# A nanobody against a GIY-YIG nuclease family protein

The target is a GIY-YIG nuclease family protein from Eubacteriales: MDKSRKKELQMEYKLRKPDMGVFAISCSGNGKHYVGYAQDLKGKMNGHYFKVSSGFHPNRRMLADWKEYGEQAFEMKVLEQLPYDEKEENKMDYTKELQELQLKWISKLEKAEEL

The starting nanobody, numbered sequentially along its chain: EVQLVESGGGLVQPGGSLRLSCTASGMDLDGYDVGWYRQAPGNQRELAATITGDGTTKYADSVKGRFTISRDKNTVYLQMNSLKPEDTAVYYCHLSYIDSSLILRFYWGQGTQVTVSS

This is the structural model for those sequences.
Amino acid sequence: MDKSRKKELQMEYKLRKPDMGVFAISCSGNGKHYVGYAQDLKGKMNGHYFKVSSGFHPNRRMLADWKEYGEQAFEMKVLEQLPYDEKEENKMDYTKELQELQLKWISKLEKAEEL
Amino acid sequence: EVQLVESGGGLVQPGGSLRLSCTASGMDLDGYDVGWYRQAPGNQRELAATITGDGTTKYADSVKGRFTISRDKNTVYLQMNSLKPEDTAVYYCHLSYIDSSLILRFYWGQGTQVTVSS
């Protein structure tokens, strides 16, 4: 990706400011929670749904649960939104903050693991 | 109950054009993220184009410059120009949103067949 395209993507992100935070993909069959994070919650959660429902997901444990218990046992839910830092208007990368929030939720939930 | 209805598919010669439409019963699509996906025989379903509630669009590399997604209130369109045999697929409208309980909801239409004769 060239520098001009990268700057265009950064500007588009700032203008639309998608909801960001942490989410869980949860299996009612065994009570497990697979906790992830995203700077675009809806986009990332849809991406995971598309992969796992097509039988093609890098998280082997979650894919195995999906095959065993079926789609009807799974739910994808936002756990917590992370607000944007209004004082740092040029900040585009919230990975550290999101990972800290992810770890908080993993420690809080029973049977939770990193997605 | 939410149901998505696609229309506008058909048979067309290479280089031709088609315009697909997607509407919903049970809810208004205005303001929601909607996508067009396609599935050729023997392949996985893949994204062709998306439009967010605020009008931001995204395209698969294979259709950029040839396909245009747009919306007019409760109708989402996919204008397909310069069609090629490899565009032959069933095209599905897809709606997704996070509900008031913070749960991701998604709906698929039944699909509309697009066939580009070769």
């Amino acid at each position: 990706m060239d520098k001009s395209r990268k700057k265009e993507l950064q500007m588009e992100y700032k203008l639309r400011k998608p909801d960001m935070g942490v989410f869980a993909i949860s299996c009612s069959g065994n009570g497990k929670h697979y906790v992830g994070y995203a700077q675009d919650l809806k986009g990332k959660m849809n991406g995971h749904y598309f992969k796992v429902s097509s039988g093609f997901h890098p998280n082997r444990r979650m894919l195995a649960d999906w095959k065993e218990y079926g789609e009807q046992a799974f739910e994808m839910k936002v756990l917590e939104q992370l607000p944007y830092d209004e004082k740092e208007e040029n900040k585009m990368d919230y990975t550290k903050e999101l990972q800290e929030l992810q770890l908080k939720w993993i420690s809080k939930l029973e049977k939770a693991e990193e997605l | 109950e939410v149901q998505l209805v696609e229309s506008g598919g058909g048979l067309v010669q290479p280089g031709g054009s088609l315009r697909l439409s997607c509407t919903a019963s049970g809810m208004d699509l205005d303001g929601y993220d909607v996508g067009w996906y396609r599935q050729a025989p023997g392949n996985q379903r893949e994204l062709a184009a998306t439009i967010t509630g605020d009008g931001t669009t995204k395209y698969a590399d294979s259709v950029k410059g040839r396909f245009t997604i747009s919306r007019d209130k409760n109708t989402v369109y996919l204008q397909m120009n310069s069609l090629k045999p490899e565009d032959t697929a069933v095209y599905y409208c897809h709606l997704s949103y996070i509900d008031s309980s913070l749960i991701l909801r998604f709906y698929w239409g039944q699909g509309t067949q697009v066939t580009v004769s070769s």

Every structure and every effect on binding described here is a computer prediction, not a measurement.

## The CDR3 loop

Step 1 pairs two swaps in the binder's CDR3, L102→A and F106→D, and scores far below the starting design. Originally, L102 makes a backbone hydrogen bond to target V78, and F106 rests against target Y49. The variant has no reliable placement. Alanine can still make backbone bonds, so replacing a ring with a charge is the likelier cause, though neither swap is isolated.

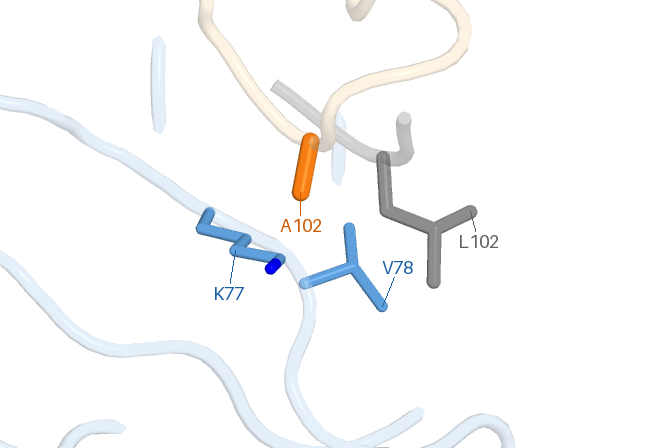
L102→A laid onto the earlier pose near target K77 and V78, with the old side chain gray, the new one orange and the target's residues blue. Dashes in these pictures mark polar contacts in a single prediction; the discussion ignores those that don't recur across predictions.

Step 2, S96→Q, is expected to hurt badly. The serine hydrogen-bonds to N46 in a target helix, whereas the glutamine variant finds no convincing pose. Being polar is apparently not enough here.

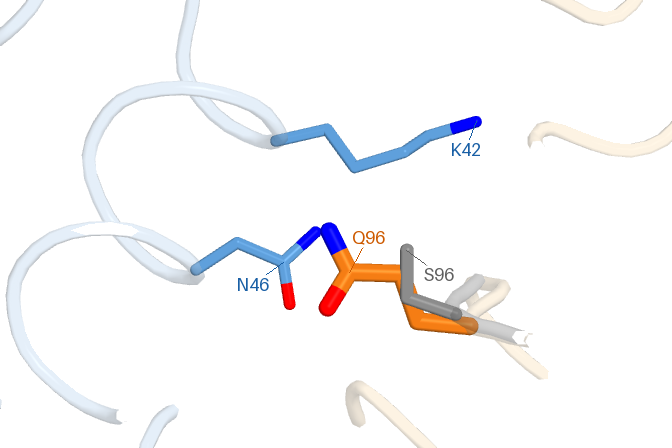
S96→Q superimposed on the earlier pose, beside target K42 and N46.

Step 3 combines Y97→E with L104→T and also falls far below the start. Y97 only grazes target K42, but L104 lies against target M45, N46 and M76, with a backbone hydrogen bond to M76. The new pose is uncertain. A small, polar threonine may cover the methionines poorly, although the glutamate could also contribute.

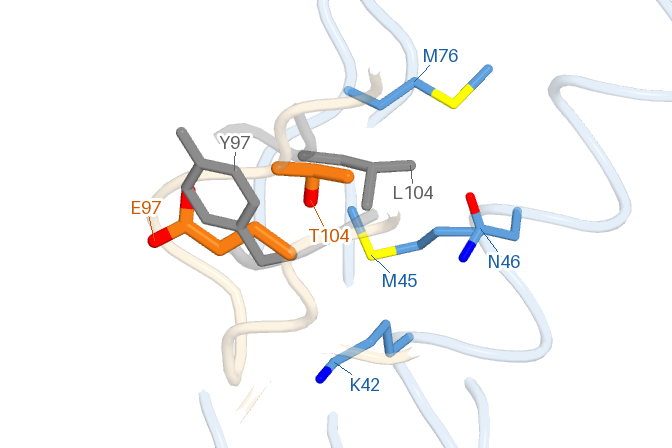
L104→T and Y97→E on the earlier pose, with target K42, M45, N46 and M76.

In step 4, L102→M scores about level with the start. Methionine keeps the backbone bond and adds packing against target V78 and Q81, while binder L104 loses touch with target N46. The starting design remains the incumbent, the best so far.

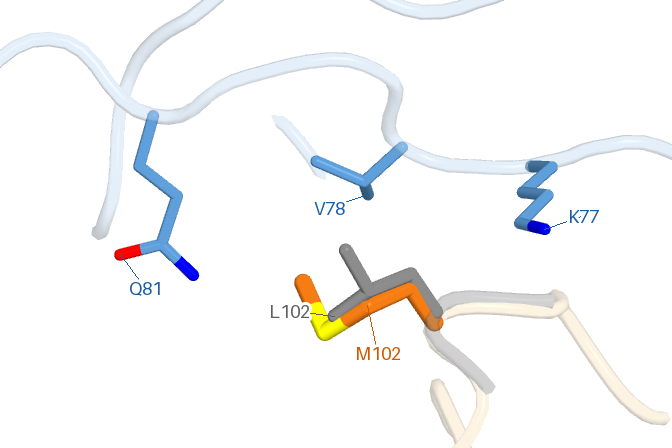
L102→M beside target K77, V78 and Q81.

Step 5, S101→A, is expected to make little difference and is not kept. Both side chains merely brush target K77, so the hydroxyl seems dispensable.

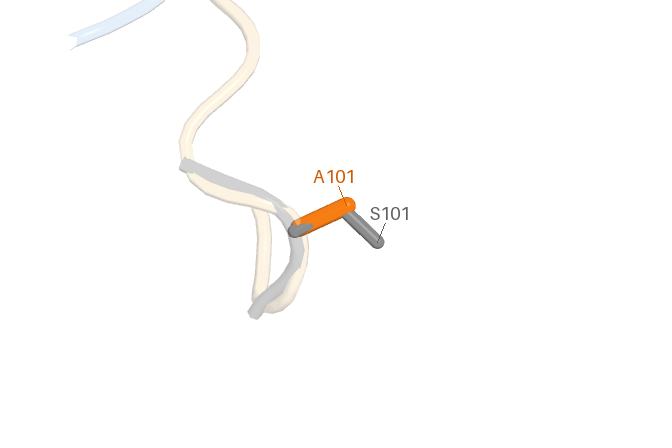
S101→A, with no target residue near enough to be drawn.

## The target's helix, from K42 to Y49

Step 6 tries S96→Y, which scores above the incumbent and replaces it. Serine's hydrogen bond gives way to packing against target K42 and N46, and binder H94 now hydrogen-bonds to N46. A flat ring can lie along a lysine's hydrocarbon stem, so the design plausibly gains covered surface while N46 still has a polar partner.

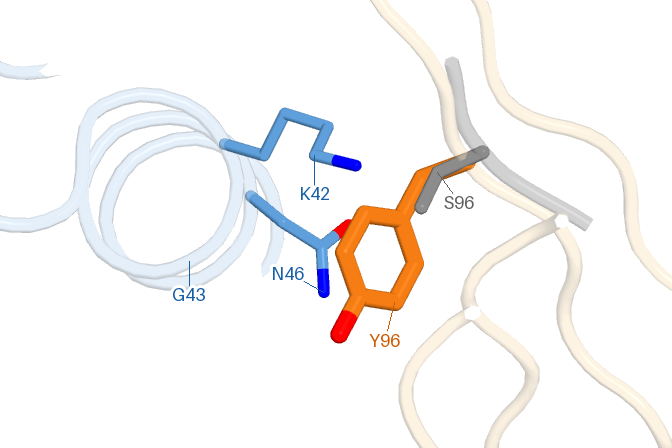
S96→Y with target K42, G43 and N46.

Together, Y96→R and S100→R are expected to hurt severely in step 7. Y96 had been lying against target K42 and N46, S100 had no lasting contact, and the variant cannot be placed with confidence. Added positive charge near K42 may be unwelcome, but the two arginines cannot be judged separately.

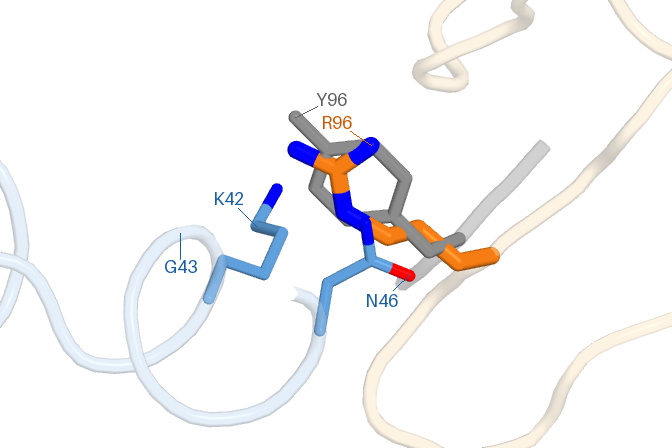
Y96→R near target K42, G43 and N46.

Step 8 makes L104→F and F106→W, and the pair is expected to help. Phenylalanine retains leucine's backbone bond and contacts with target M45 and M76, and also reaches N46 and Y49. Where F106 touches only target Y49, tryptophan packs against Y49, E71 and M76 and hydrogen-bonds to Y49 and E71. Its larger ring carries an NH donor that phenylalanine lacks, which may suit this partly polar patch. Both swaps join the incumbent.

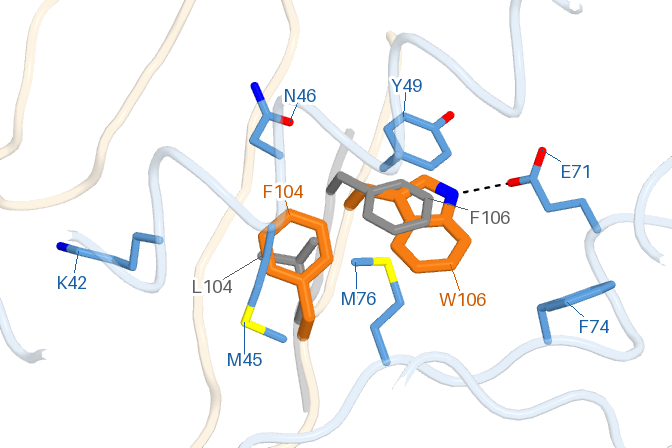
L104→F and F106→W among target residues including M45, N46, Y49, E71 and M76.

With H94→L and I103→D, step 9 lands far below the incumbent. H94 had bonded to target N46 and touched Y49, while I103 lay across E75 and K77 on a target strand. No dependable pose remains. Leucine cannot supply histidine's hydrogen bond, and aspartate may be repelled by E75, so either could be responsible.

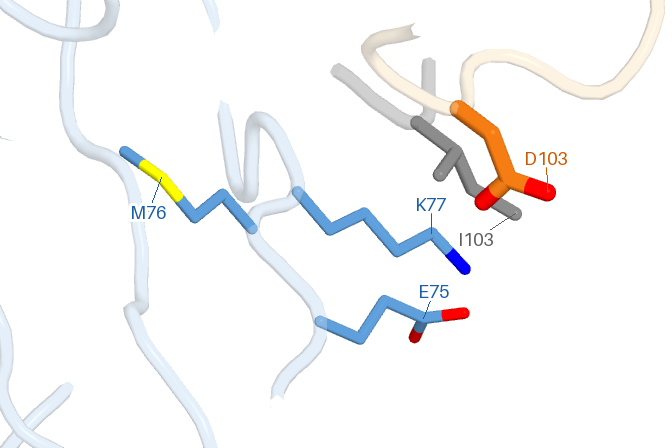
I103→D laid onto the earlier pose, by target E75, M76 and K77.

## CDR1 and the strand-binding part of CDR3

Step 10 combines L29→A in CDR1 with L102→M and scores above the incumbent, so both are carried forward. Position 29 has no stable target contact before or after. M102 adds packing against target V78 to its backbone bond, and binder D33 gains packing against target K42. Since L102→M alone was neutral in an earlier design, the gain cannot be assigned to either swap.

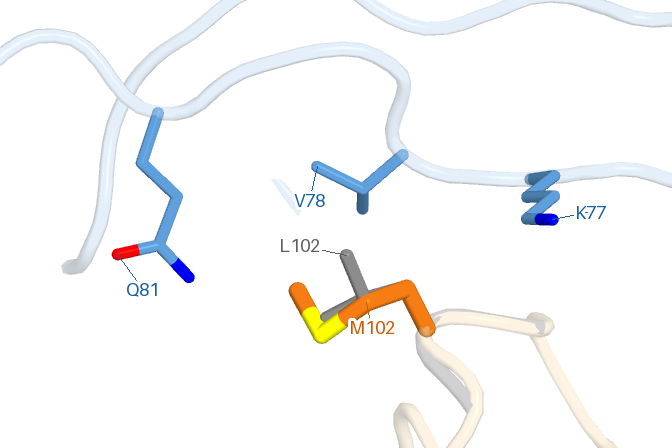
L102→M next to target K77, V78 and Q81.

In step 11, D33→Q with Y97→F is expected to hurt. D33 forms a salt bridge with target K42, whereas neutral glutamine touches N46 instead, and position 97 loses its faint contact with K42. The pose shifts, and although new contacts appear, framework residue Y37 lets go of target N46 and F50. The missing charge pair is a plausible cause, but it is not tested alone.

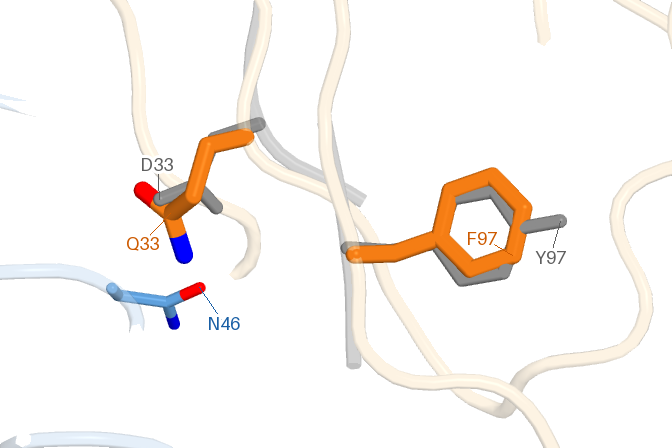
D33→Q and Y97→F near target N46, with the old binder laid onto the new pose.

Step 12, S101→T with I103→V, roughly ties the incumbent and is not adopted. Threonine skims target K77 as serine does, and valine keeps isoleucine's contacts with target E75 and K77. Valine and isoleucine are both nonpolar, beta-branched and comfortable in extended backbone, which may explain the tolerance.

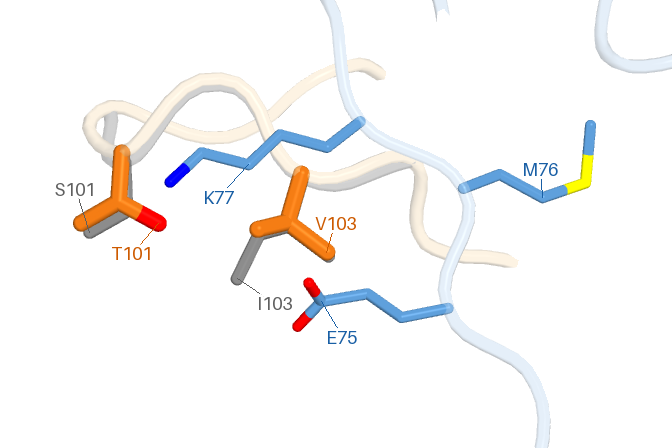
I103→V and S101→T, with target E75, M76 and K77.

## The CDR3 stretch from 96 to 104

Step 13 makes Y96→Q and F104→L and scores far below the incumbent. Glutamine touches target N46 but not K42, and leucine keeps target M45 and M76 but not N46. Binder Y37 and H94 also lose their hydrogen bonds to N46, leaving that residue with much less support.

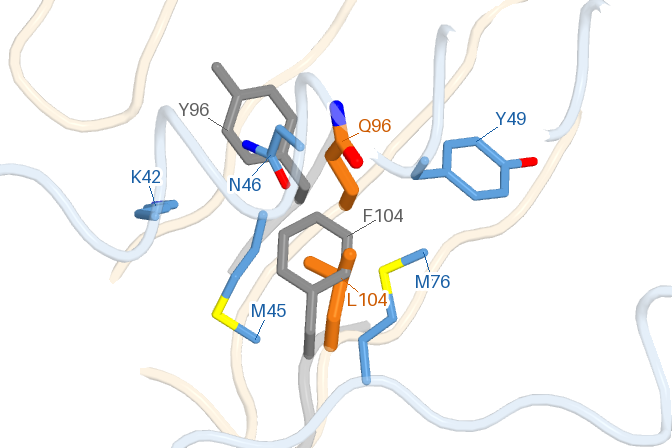
F104→L and Y96→Q beside target K42, M45, N46, Y49 and M76.

A large predicted loss follows from I103→P in step 14. Isoleucine's packing on target E75 and K77 gives way to an unresolved pose. Proline constrains the backbone, and here it sits between the binder residues that hydrogen-bond to target V78 and M76, so it probably distorts that strand pairing.

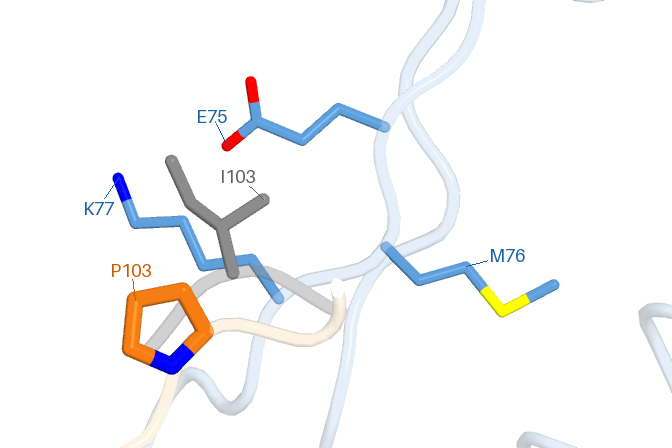
I103→P by target E75, M76 and K77.

Step 15, Y96→H, scores below the incumbent. Histidine preserves the packing against target K42 and N46 and adds its own hydrogen bond to N46. However, binder H94 loses its bond to N46, and D54 in CDR2 parts from target R16. The smaller ring seems only a partial substitute.

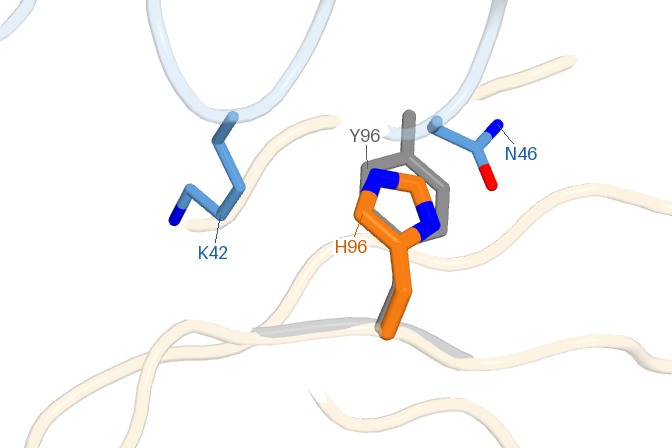
Y96→H against target K42 and N46.

Step 16 tests F104→L alone, with essentially no change expected, and the incumbent keeps F104. Leucine gives up target N46 but holds both methionines and the backbone bond to M76. This suggests that W106 supplied most of the gain in step 8, and that Y96→Q drove the loss in step 13.

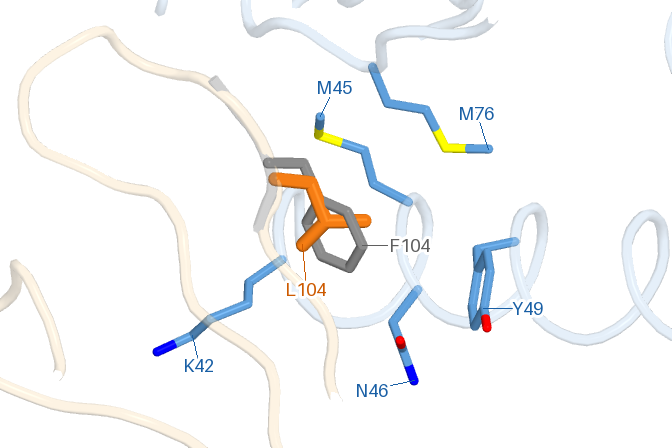
F104→L with target K42, M45, N46, Y49 and M76.

Two tryptophans, I98→W and M102→W, are expected to hurt in step 17. I98 nestles against target L41, K42 and V78, while W98 touches K42 and M45 and hydrogen-bonds to N46. W102 keeps its hold on target V78 and extends to D19, K42 and Q81. The pose moves, and binder D33 loses its salt bridge with K42. The added bulk may win contacts at the cost of the overall fit.

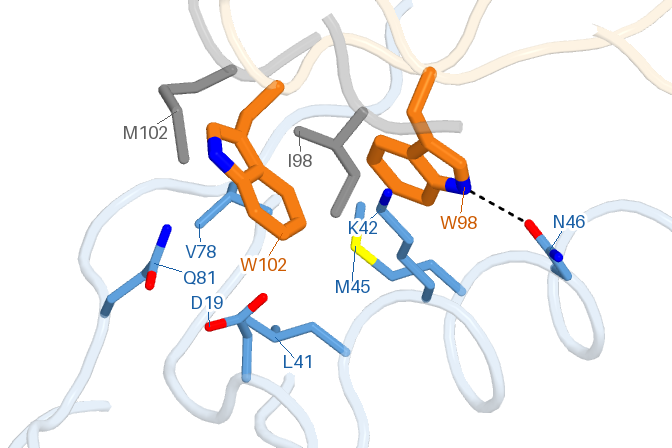
M102→W and I98→W among target D19, L41, K42, M45, N46, V78 and Q81.

Step 18 restores two starting residues, Y96→S and F104→L, and scores far below the incumbent. Leucine matches phenylalanine's contacts. Serine hydrogen-bonds to target N46 but no longer covers K42, and the bonds from binder Y37 and H94 to N46 disappear. Because F104→L alone is neutral, the missing tyrosine is the likely cause.

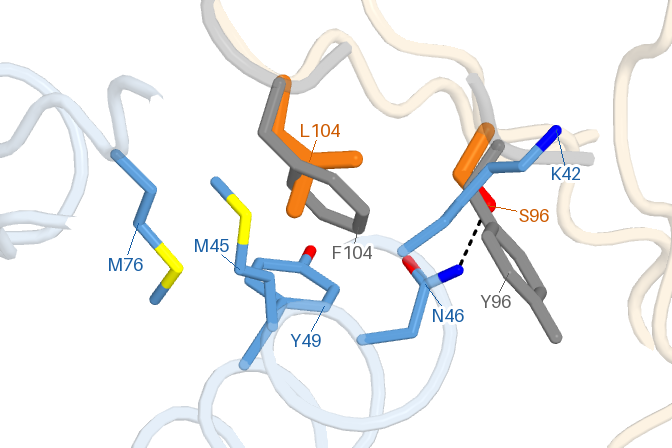
F104→L and Y96→S near target K42, M45, N46, Y49 and M76.

In step 19, Y96→L is expected to hurt greatly. Leucine touches target K42 and N46 just as tyrosine does, so these contacts do not explain the drop. Elsewhere, binder H94 loses its bond to N46, and framework residue W108 leaves target F50. Tyrosine's shape may help hold the surrounding contacts in place.

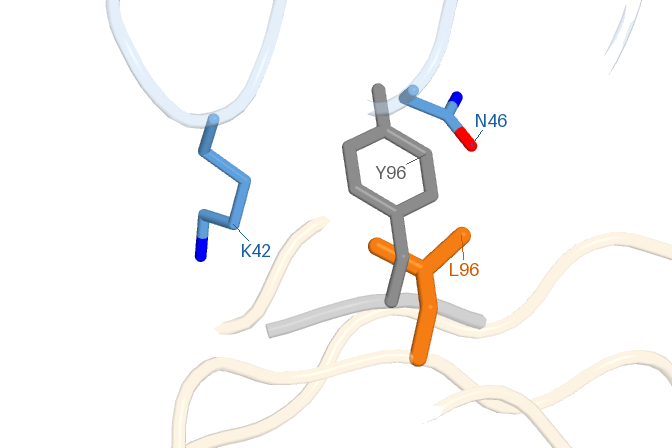
Y96→L beside target K42 and N46.

## The interface as a whole

The best design is the incumbent from step 10, carrying L29→A, S96→Y, L102→M, L104→F and F106→W. It scores far above the start, with a confidently predicted interface.

Its sequence is: EVQLVESGGGLVQPGGSLRLSCTASGMDADGYDVGWYRQAPGNQRELAATITGDGTTKYADSVKGRFTISRDKNTVYLQMNSLKPEDTAVYYCHLYYIDSSMIFRWYWGQGTQVTVSS

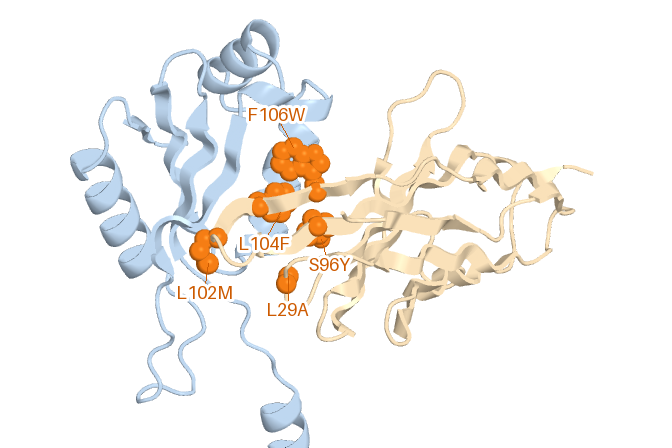
The final complex, with the target pale blue, the binder pale orange and the side chains that differ from the start as orange spheres.

On the target's helix, the predictions favor tyrosine at binder position 96, lying against K42 and N46. Histidine does less well, and serine, glutamine and leucine are poorer still. Around it, they favor keeping the binder's acidic D33 opposite K42, and H94 and Y37 as hydrogen-bond partners for N46, although these are not tested singly. Tryptophan at binder 106 appears to suit target Y49 and E71, while framework Y37 and W108 cover target F50.

Along the target's strand, the predictions favor backbone pairing from binder 102 and 104 to V78 and M76. Leucine or methionine serves at 102, isoleucine or valine at 103, and leucine or phenylalanine at 104. Position 101 tolerates small substitutions.

The predictions argue against proline at binder 103 and paired tryptophans at 98 and 102. Less certainly, since these swaps came with others, they also disfavor charges at 96, 103 or 106 and a small polar side chain at 104.